# Side-chain swaps in a minibinder against a Sphingobacteriaceae lipoprotein

The target was a lipoprotein from Sphingobacteriaceae, possibly a single domain of it.

Target sequence: MLTGTLWSCNNPRHAENKDVSDTSEAKNHQHGQASEKLVLNNGVKWRVDLSTNSNVRNLQEILKKSNNGSGQSLPAYKKTQEDLQHGIDKMIIECKMKGPDHEALHKWLEPLIAQVAELKQASTVPDAASALKAIDAQADLYNQYFEL

Starting binder: MKELLKLKYKFLKEREDEFVEEVKKYGKELGRDDFSEDEIRKALRFTREYLEKNINSDNLSFANVYMFLRKKGVPFQLAKHILYVANVYLRSLQ

The two are predicted to dock like this:
């Protein structure tokens, strides 16, 4: 790190403050460890509403059908990605959860969104398969932390 | 979903003040929040920035707008309010 003196040429808009995050994993204490920050509610699962649960179950069903699909081709992975993206968007616009349960849901949801974006960027069958495996694991993690 | 995002972009360009007031109203209804008007306008302008760059691309989705806002430091409640309110309010205008 270039410490020391800072030049006073600080770009105000860019206040690197945010990153201070650099540090350190300092910031990581809060967010960079999204999966590590998802914990039970004092030993009990977080509660979701019917709409959220139904939308997550739909994502899980999309993944189950993809795993049973007849081909592991890039067009098939693209279709799965499109279905997952649509389901995530639907969950975002329909969710009315509040409070700490909602906060926990978003800690679970954000890694899933990033993984679905990675599937979109995959340009080979092995990369798409690897991305889908991560998505499937993240979707299954819901069962350990959330319930209706 | 893309059509609704295109409508949000048009509305954000023309009626930012109305959008700000709806975000405040919805946050208050959910018991959540005291985001200042400046914070809301900044987040709406990030939203507009993303939409302007992506309105005709394959990357346009609610999730991608949400994650862009989160990367810009917008709290998840405000990002969600912006996306939820725009959806409900704009549909009611159609």
């Amino acid at each position: 790190m270039l410490t020391g003196t800072l030049w006073s040429c600080n770009n105000p808009r860019h206040a690197e403050n945010k990153d201070v995050s650099d540090t350190s994993e300092a910031k990581n204490h809060q967010h960079g460890q999204a999966s590590e920050k998802l914990v039970l509610n004092n030993g009990v699962k977080w509660r979701v509403d019917l709409s959220t649960n139904s939308n997550v179950r739909n994502l899980q069903e999309i993944l189950k059908k993809s795993n049973n699909g007849s081909g592991q081709s890039l067009p098939a992975y693209k279709k799965t990605q499109e279905d997952l993206q649509h389901g995530i968007d639907k969950m975002i616009i329909e969710c009315k959860m509040k409070g700490p349960d909602h906060e926990a849901l978003h800690k679970w949801l954000e890694p899933l969104i990033a993984q679905v974006a990675e599937l979109k960027q995959a340009s080979t069958v092995p990369d798409a398969a690897s991305a889908l495996k991560a998505i499937d694991a993240q979707a299954d993690l819901y069962n350990q932390y959330f319930e209706l | 979903m893309k059509e609704l995002l295109k409508l949000k972009y048009k509305f954000l360009k023309e009626r930012e003040d109305e959008f700000v007031e709806e975000v405040k109203k919805y946050g208050k209804e959910l018991g959540r929040d005291d985001f200042s008007e400046d914070e809301i306008r900044k987040a709406l302008r990030f939203t507009r920035e993303y939409l302007e760059k992506n309105i005709n691309s394959d990357n346009l989705s609610f999730a991608n707008v949400y994650m862009f806002l989160r990367k810009k430091g917008v709290p998840f409640q405000l990002a969600k309010h912006i996306l939820y309110v725009a959806n409900v309010y704009l549909r009611s205008l159609q």

All structures and effects on binding described here were predicted by computer, and none was measured.

## Helices 2 and 4 of the binder

The first round introduced Y26R in helix 2, where the tyrosine had no stable contact with the target. The modelled interaction became stronger, and this design became the reference, the running best on which further swaps were made. Arg26 made no lasting contact either, but the binder shifted. Its Leu30 and Arg32 settled against target Lys96, and Arg32 replaced binder Lys80 as hydrogen-bond partner to the backbone of target Cys95, while binder Tyr84 left target Ile93. The benefit was probably indirect, arising from the new pose.

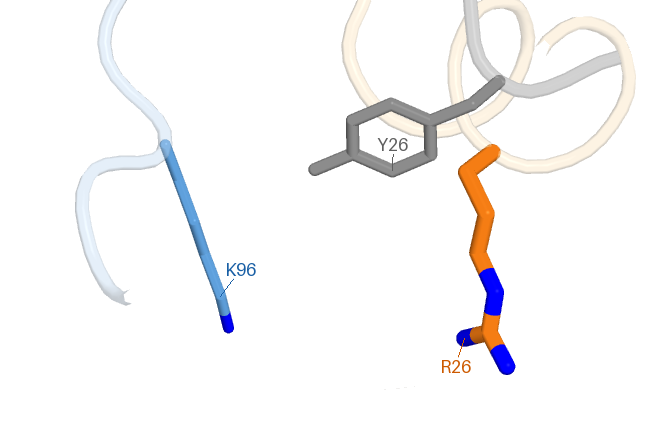
The Y26R swap with target Lys96, showing the old side chain in gray, the new one in orange and target residues in blue. Throughout, dashed lines are the polar contacts of just the one model drawn; only those that persist from model to model count as bonds in the text.

Round 2 combined M67I + G73I. Met67 in helix 4 had rested against target Glu110 and Ile113, whereas the loop residue Gly73 had no regular partner. The modelled interaction was much weaker. Ile67 retained only Ile113, and Ile73 gained nothing. A shorter, branched side chain may have lacked methionine's reach, or the loop may have needed glycine's flexibility; the two effects could not be separated.

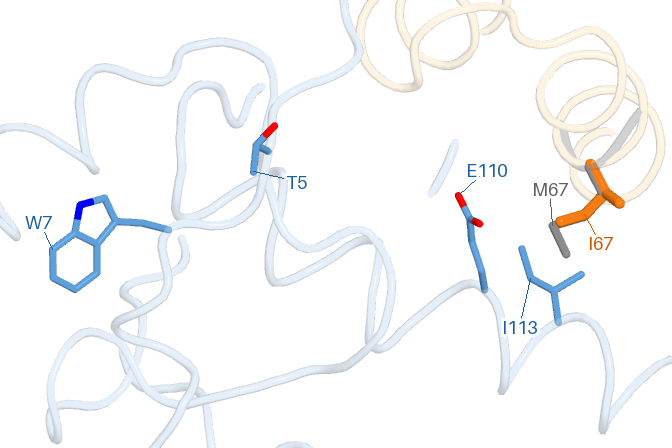
M67I, drawn with target Glu110 and Ile113.

In round 3, A63L replaced a helix 4 alanine that touched target Ile113 and hydrogen-bonded through its backbone to target Asp89. This greatly weakened the modelled interaction. Leucine kept both contacts and reached target Gln85 and Ile88, but binder Met67 lost target Glu110 and binder Lys80 lost its packing on target His102. The extra bulk probably disturbed the seating of the helix.

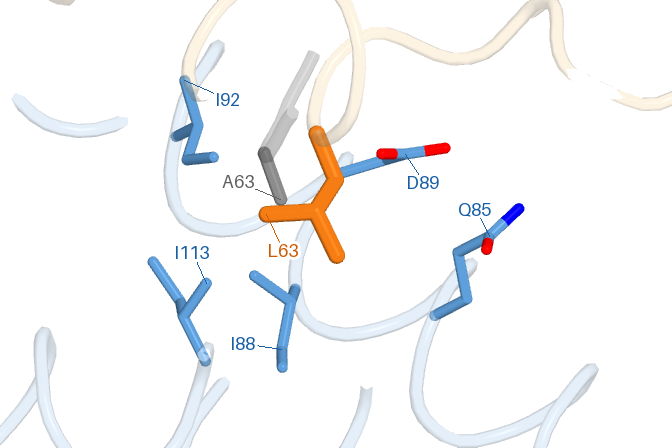
A63L among target Gln85, Ile88, Asp89, Ile92 and Ile113.

Round 4 tested Y66F, also in helix 4. The tyrosine had lain against target His106, Glu110 and Ile113, with hydrogen bonds to the first two. A far weaker modelled interaction resulted. Phenylalanine preserved the packing but formed neither bond, and binder Leu30 and Tyr84 lost target Lys96 and Glu94, respectively. Since the two side chains differ only by a hydroxyl, that group's bonds were likely important.

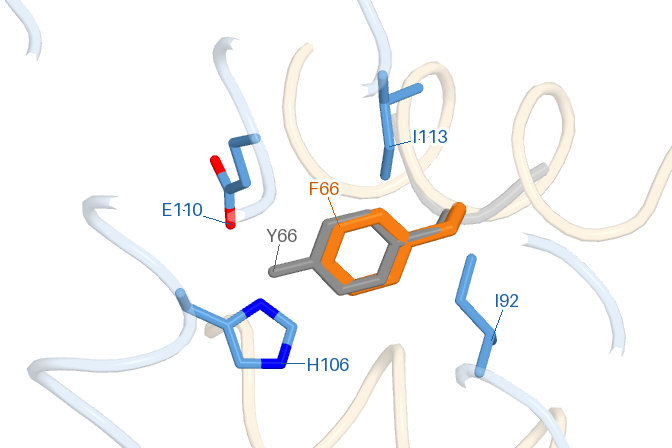
Y66F beside target Ile92, His106, Glu110 and Ile113.

## Helix 5 and the opposing Ile93–His102 stretch

Round 5 applied N87M to a helix 5 asparagine that sat against target Ile93. The modelled interaction weakened sharply. Methionine still touched Ile93, but the pose moved: binder Met1 lost target Lys90 and Ile93, and binder Leu30 traded packing on target Lys96 for a backbone hydrogen bond to target Lys98. Despite the hydrophobic neighbour, the site seemed to prefer asparagine's compact polar amide.

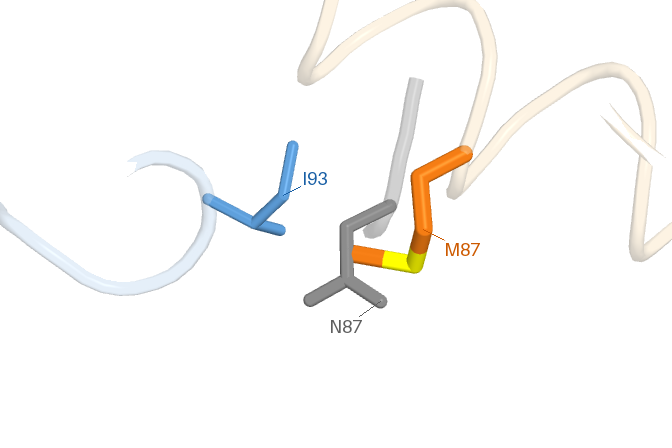
N87M next to target Ile93.

Round 6 paired K8L + Q77E. Lys8 in helix 1 had no persistent target contact, and Gln77 in helix 5 only grazed target Met97, Lys98, Gly99 and His102. Together the swaps strengthened the modelled interaction, and both entered the reference. The contacts were essentially unchanged and did not explain the gain. Glutamate may have been attracted to Lys98, or leucine may have stabilised its helix, but neither was tested alone.

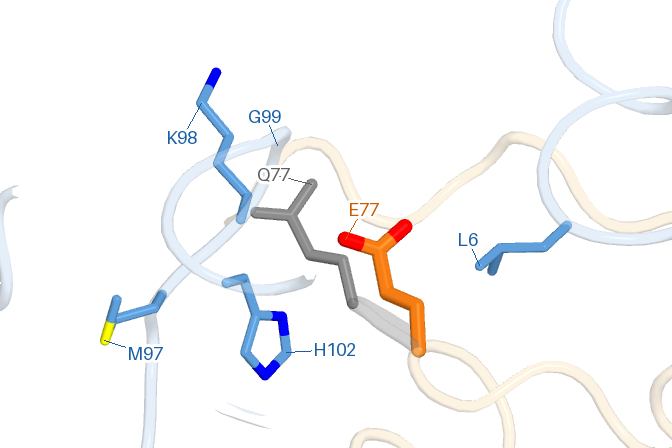
Q77E with target Met97, Lys98, Gly99 and His102.

## Helix 4 and the binder's loops

In round 7, Y66V replaced the tyrosine that packed against target Ile113 and bonded to target His106 and Glu110. The modelled interaction again became far weaker. Valine lost all three partners and touched only target Ile92, and new polar contacts elsewhere did not compensate. Together with Y66F, this suggested that the position needed a hydroxyl held at the reach of an aromatic ring.

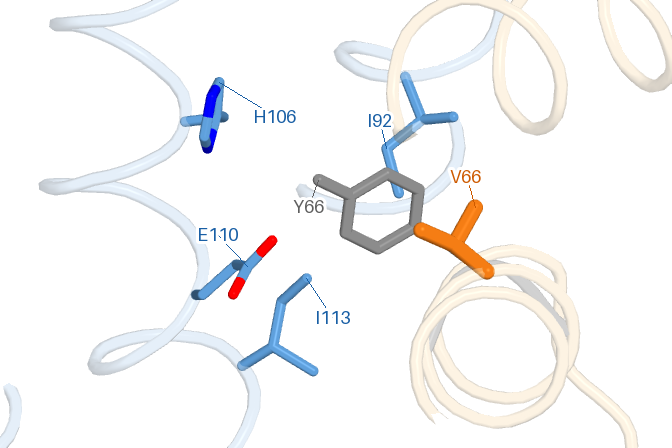
Y66V, shown with target Ile92, His106, Glu110 and Ile113.

Round 8 made the swap D58N at a loop residue with a backbone hydrogen bond to target Lys120. The strength of the modelled interaction hardly changed, and the reference kept its aspartate. Asparagine formed the same bond, as might be expected of a main-chain contact, so the negative charge appeared dispensable.

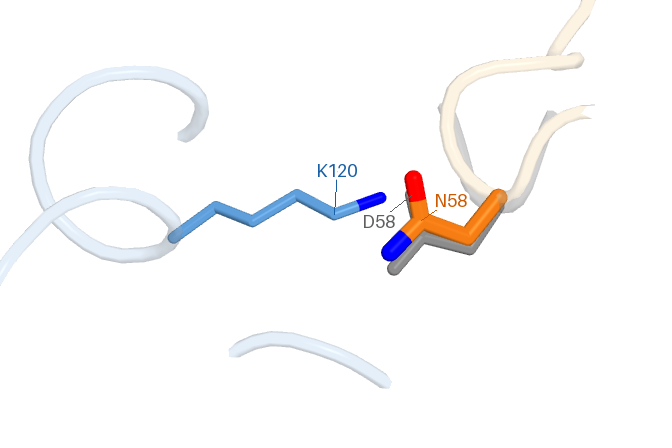
D58N alongside target Lys120.

Round 9 introduced A63E at the alanine lying against target Ile113 and bonded by its backbone to target Asp89. Here the modelled interaction lost much of its strength. Like leucine, glutamate kept those contacts and extended to target Gln85 and Ile88, but it also brought a negative charge close to Asp89. Crowding was the likely cause common to both swaps, perhaps compounded here by repulsion.

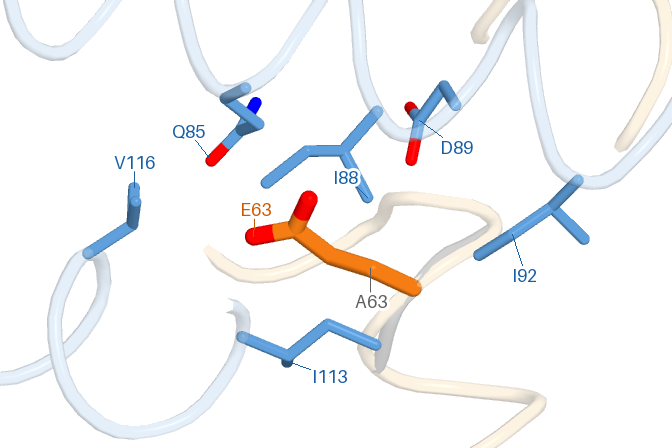
A63E with target Gln85, Ile88, Asp89 and Ile113, the old binder superimposed on the new pose.

M1R + D34E followed in round 10. The N-terminal methionine had spread across target His86, Asp89, Lys90 and Ile93, while the loop residue Asp34 had no consistent partner. The pair left the modelled interaction much weaker. Arg1 retained only His86, Glu34 made no stable contact, and binder Tyr84 lost target Glu94. Loss of methionine's nonpolar packing was the more evident explanation, although D34E could have contributed.

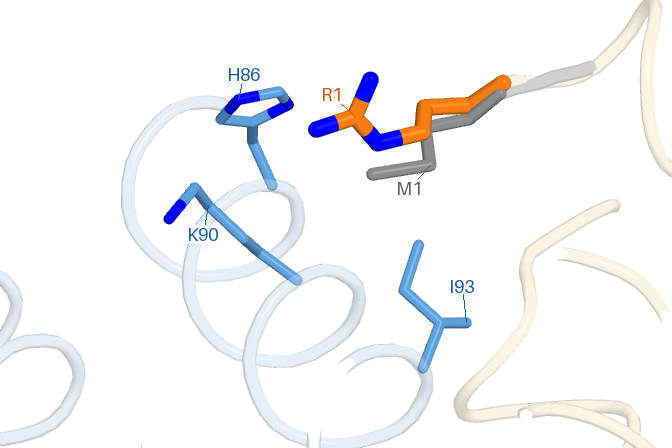
M1R with target His86, Lys90 and Ile93, the old binder overlaid on the new pose.

## Contacts along helix 5

Round 11 examined N87S. In the reference of that time, Asn87 both packed against target Ile93 and hydrogen-bonded to its backbone. The modelled interaction weakened, though less severely than with methionine. Serine kept the packing without the bond, and binder Leu30 and Arg32 slipped off target Lys96. It was probably small enough to fit but too short to substitute for the amide.

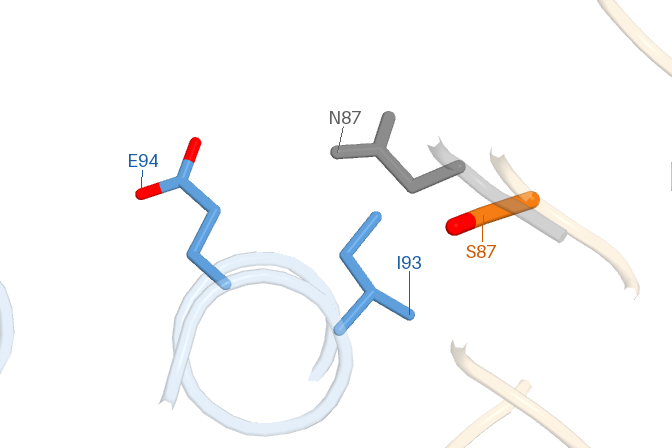
N87S near target Ile93 and Glu94.

Round 12 joined Y84F + N87L, altering the tyrosine that lay against target Glu94 and Lys96 and the asparagine bonded to target Ile93. A large fall in the strength of the modelled interaction followed. Phe84 merely brushed Ile93, Leu87 touched it without a hydrogen bond, and binder Met1 lost target His86, Asp89 and Lys90. The earlier swaps at position 87 made leucine a plausible cause, leaving the cost of Y84F unknown.

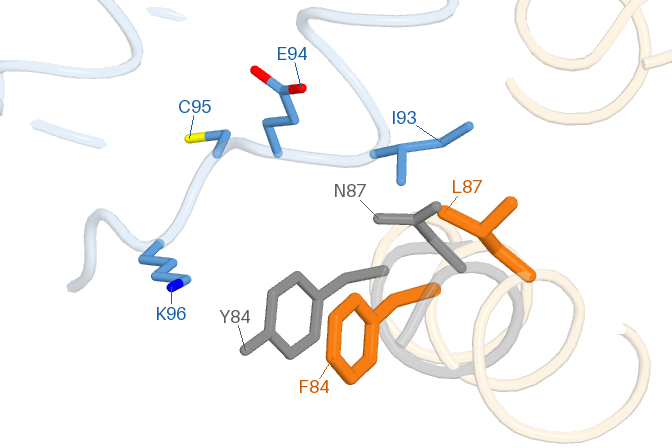
Y84F + N87L with target Ile93, Glu94, Cys95 and Lys96.

In round 13, D34Y + N87D changed the non-contacting loop aspartate and, again, the asparagine bonded to target Ile93. The modelled interaction came out far weaker. Tyr34 found no steady partner, Asp87 kept only the packing, and binder Leu30 and Arg32 lost target Lys96. Aspartate matches asparagine in size, but its charged side chain cannot donate a hydrogen bond to a backbone carbonyl. That could explain the result, though an effect of D34Y was not excluded.

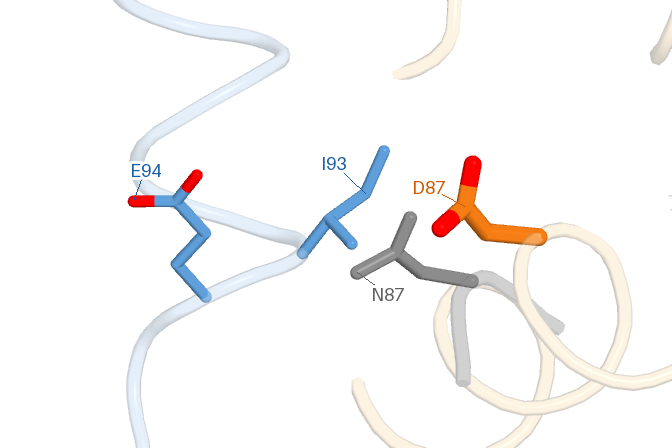
N87D, drawn with target Ile93 and Glu94.

Round 14 tested K80S. The lysine had packed against target Ile92, Cys95, His102 and His106, and hydrogen-bonded to both histidines. The modelled interaction grew stronger, and the swap was carried into the reference. Serine kept only the bond to His102, but binder Glu77 now lay against target Lys98 and bonded to His102 and the backbone of target Gly99. Removing a long, positively charged side chain may have let Glu77 settle against this loop.

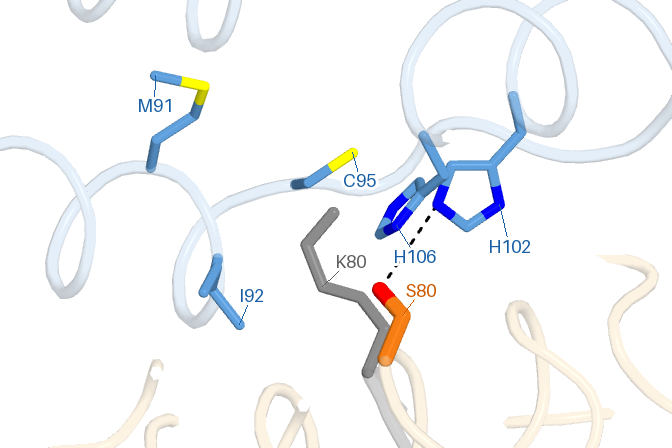
K80S among target Ile92, Cys95, His102 and His106.

Round 15 brought F76W + L83M. Phe76 had rested on target His102, Glu103 and His106, and Leu83 on target Ile92. The modelled interaction stayed about as strong, and neither swap was kept. Both new residues had the same partners as before. Binder Ser80 gained a bond to His106, while binder Glu77 lost the contacts acquired in the preceding round, so gains and losses may have cancelled.

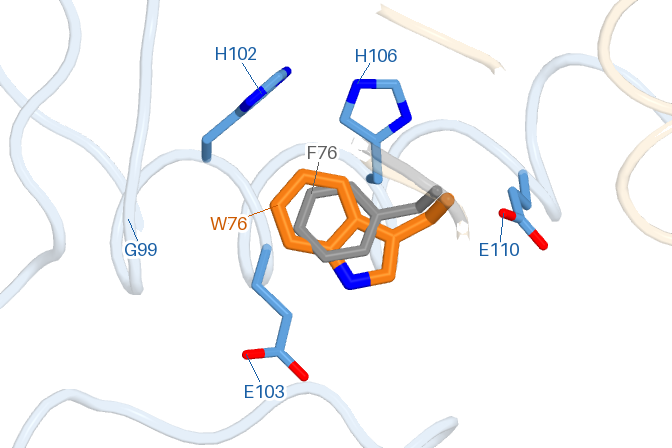
F76W with target His102, Glu103 and His106.

In round 16, Y84W replaced the tyrosine lying against target Glu94 and Lys96. It made no appreciable difference to the modelled interaction, and the reference stood. Tryptophan kept both partners and added target Ile93, suggesting room for a larger ring but little advantage in it.

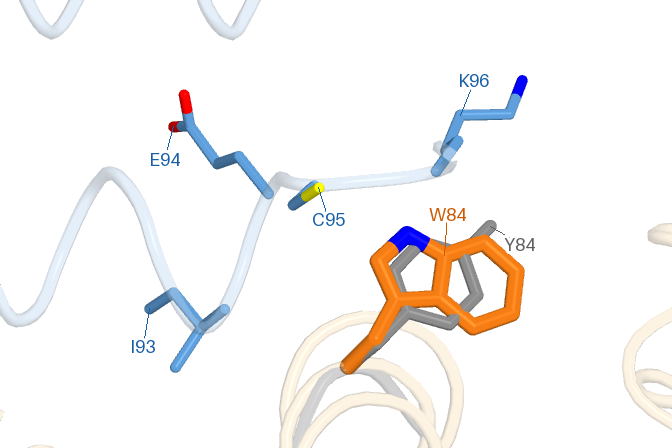
Y84W beside target Ile93, Glu94, Cys95 and Lys96.

## The interface as a whole

The best design was that of round 14, carrying K8L + Y26R + Q77E + K80S. Its interface was predicted with confidence, and its modelled interaction was far stronger than that of the starting binder.

Final binder: MKELLKLLYKFLKEREDEFVEEVKKRGKELGRDDFSEDEIRKALRFTREYLEKNINSDNLSFANVYMFLRKKGVPFELASHILYVANVYLRSLQ

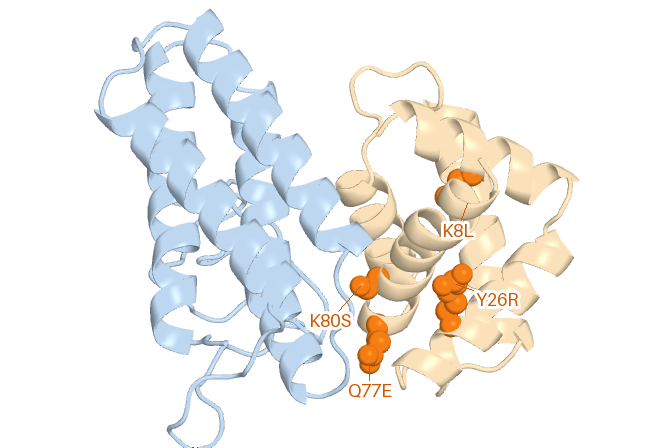
The final complex, with the target in pale blue, the binder in pale orange and side chains that differ from the start as orange spheres.

The predictions favored preserving three binder residues above all: a small alanine at 63, close to target Asp89 and Ile113; a tyrosine at 66, bonding to target His106 and Glu110; and an asparagine at 87, bonding to the backbone of target Ile93. Flexible, nonpolar methionines at 1 and 67 also appeared preferable, on evidence from paired swaps only. Binder Phe62 on target Asp89 and Ile93, and the salt bridge from binder Arg70 to target Glu110, contributed contacts but were never varied.

Around the target's Cys95–His102 stretch, the predictions favored a small polar serine at binder position 80, with Glu77 free to engage the loop, and the pose reached with Arg26, in which binder Leu30 and Arg32 met target Lys96. They tolerated asparagine at 58, tryptophan at 84, and tryptophan at 76 together with methionine at 83. They disfavored bulk or negative charge at 63, loss of the hydroxyl at 66, and every tested replacement for the amide at 87.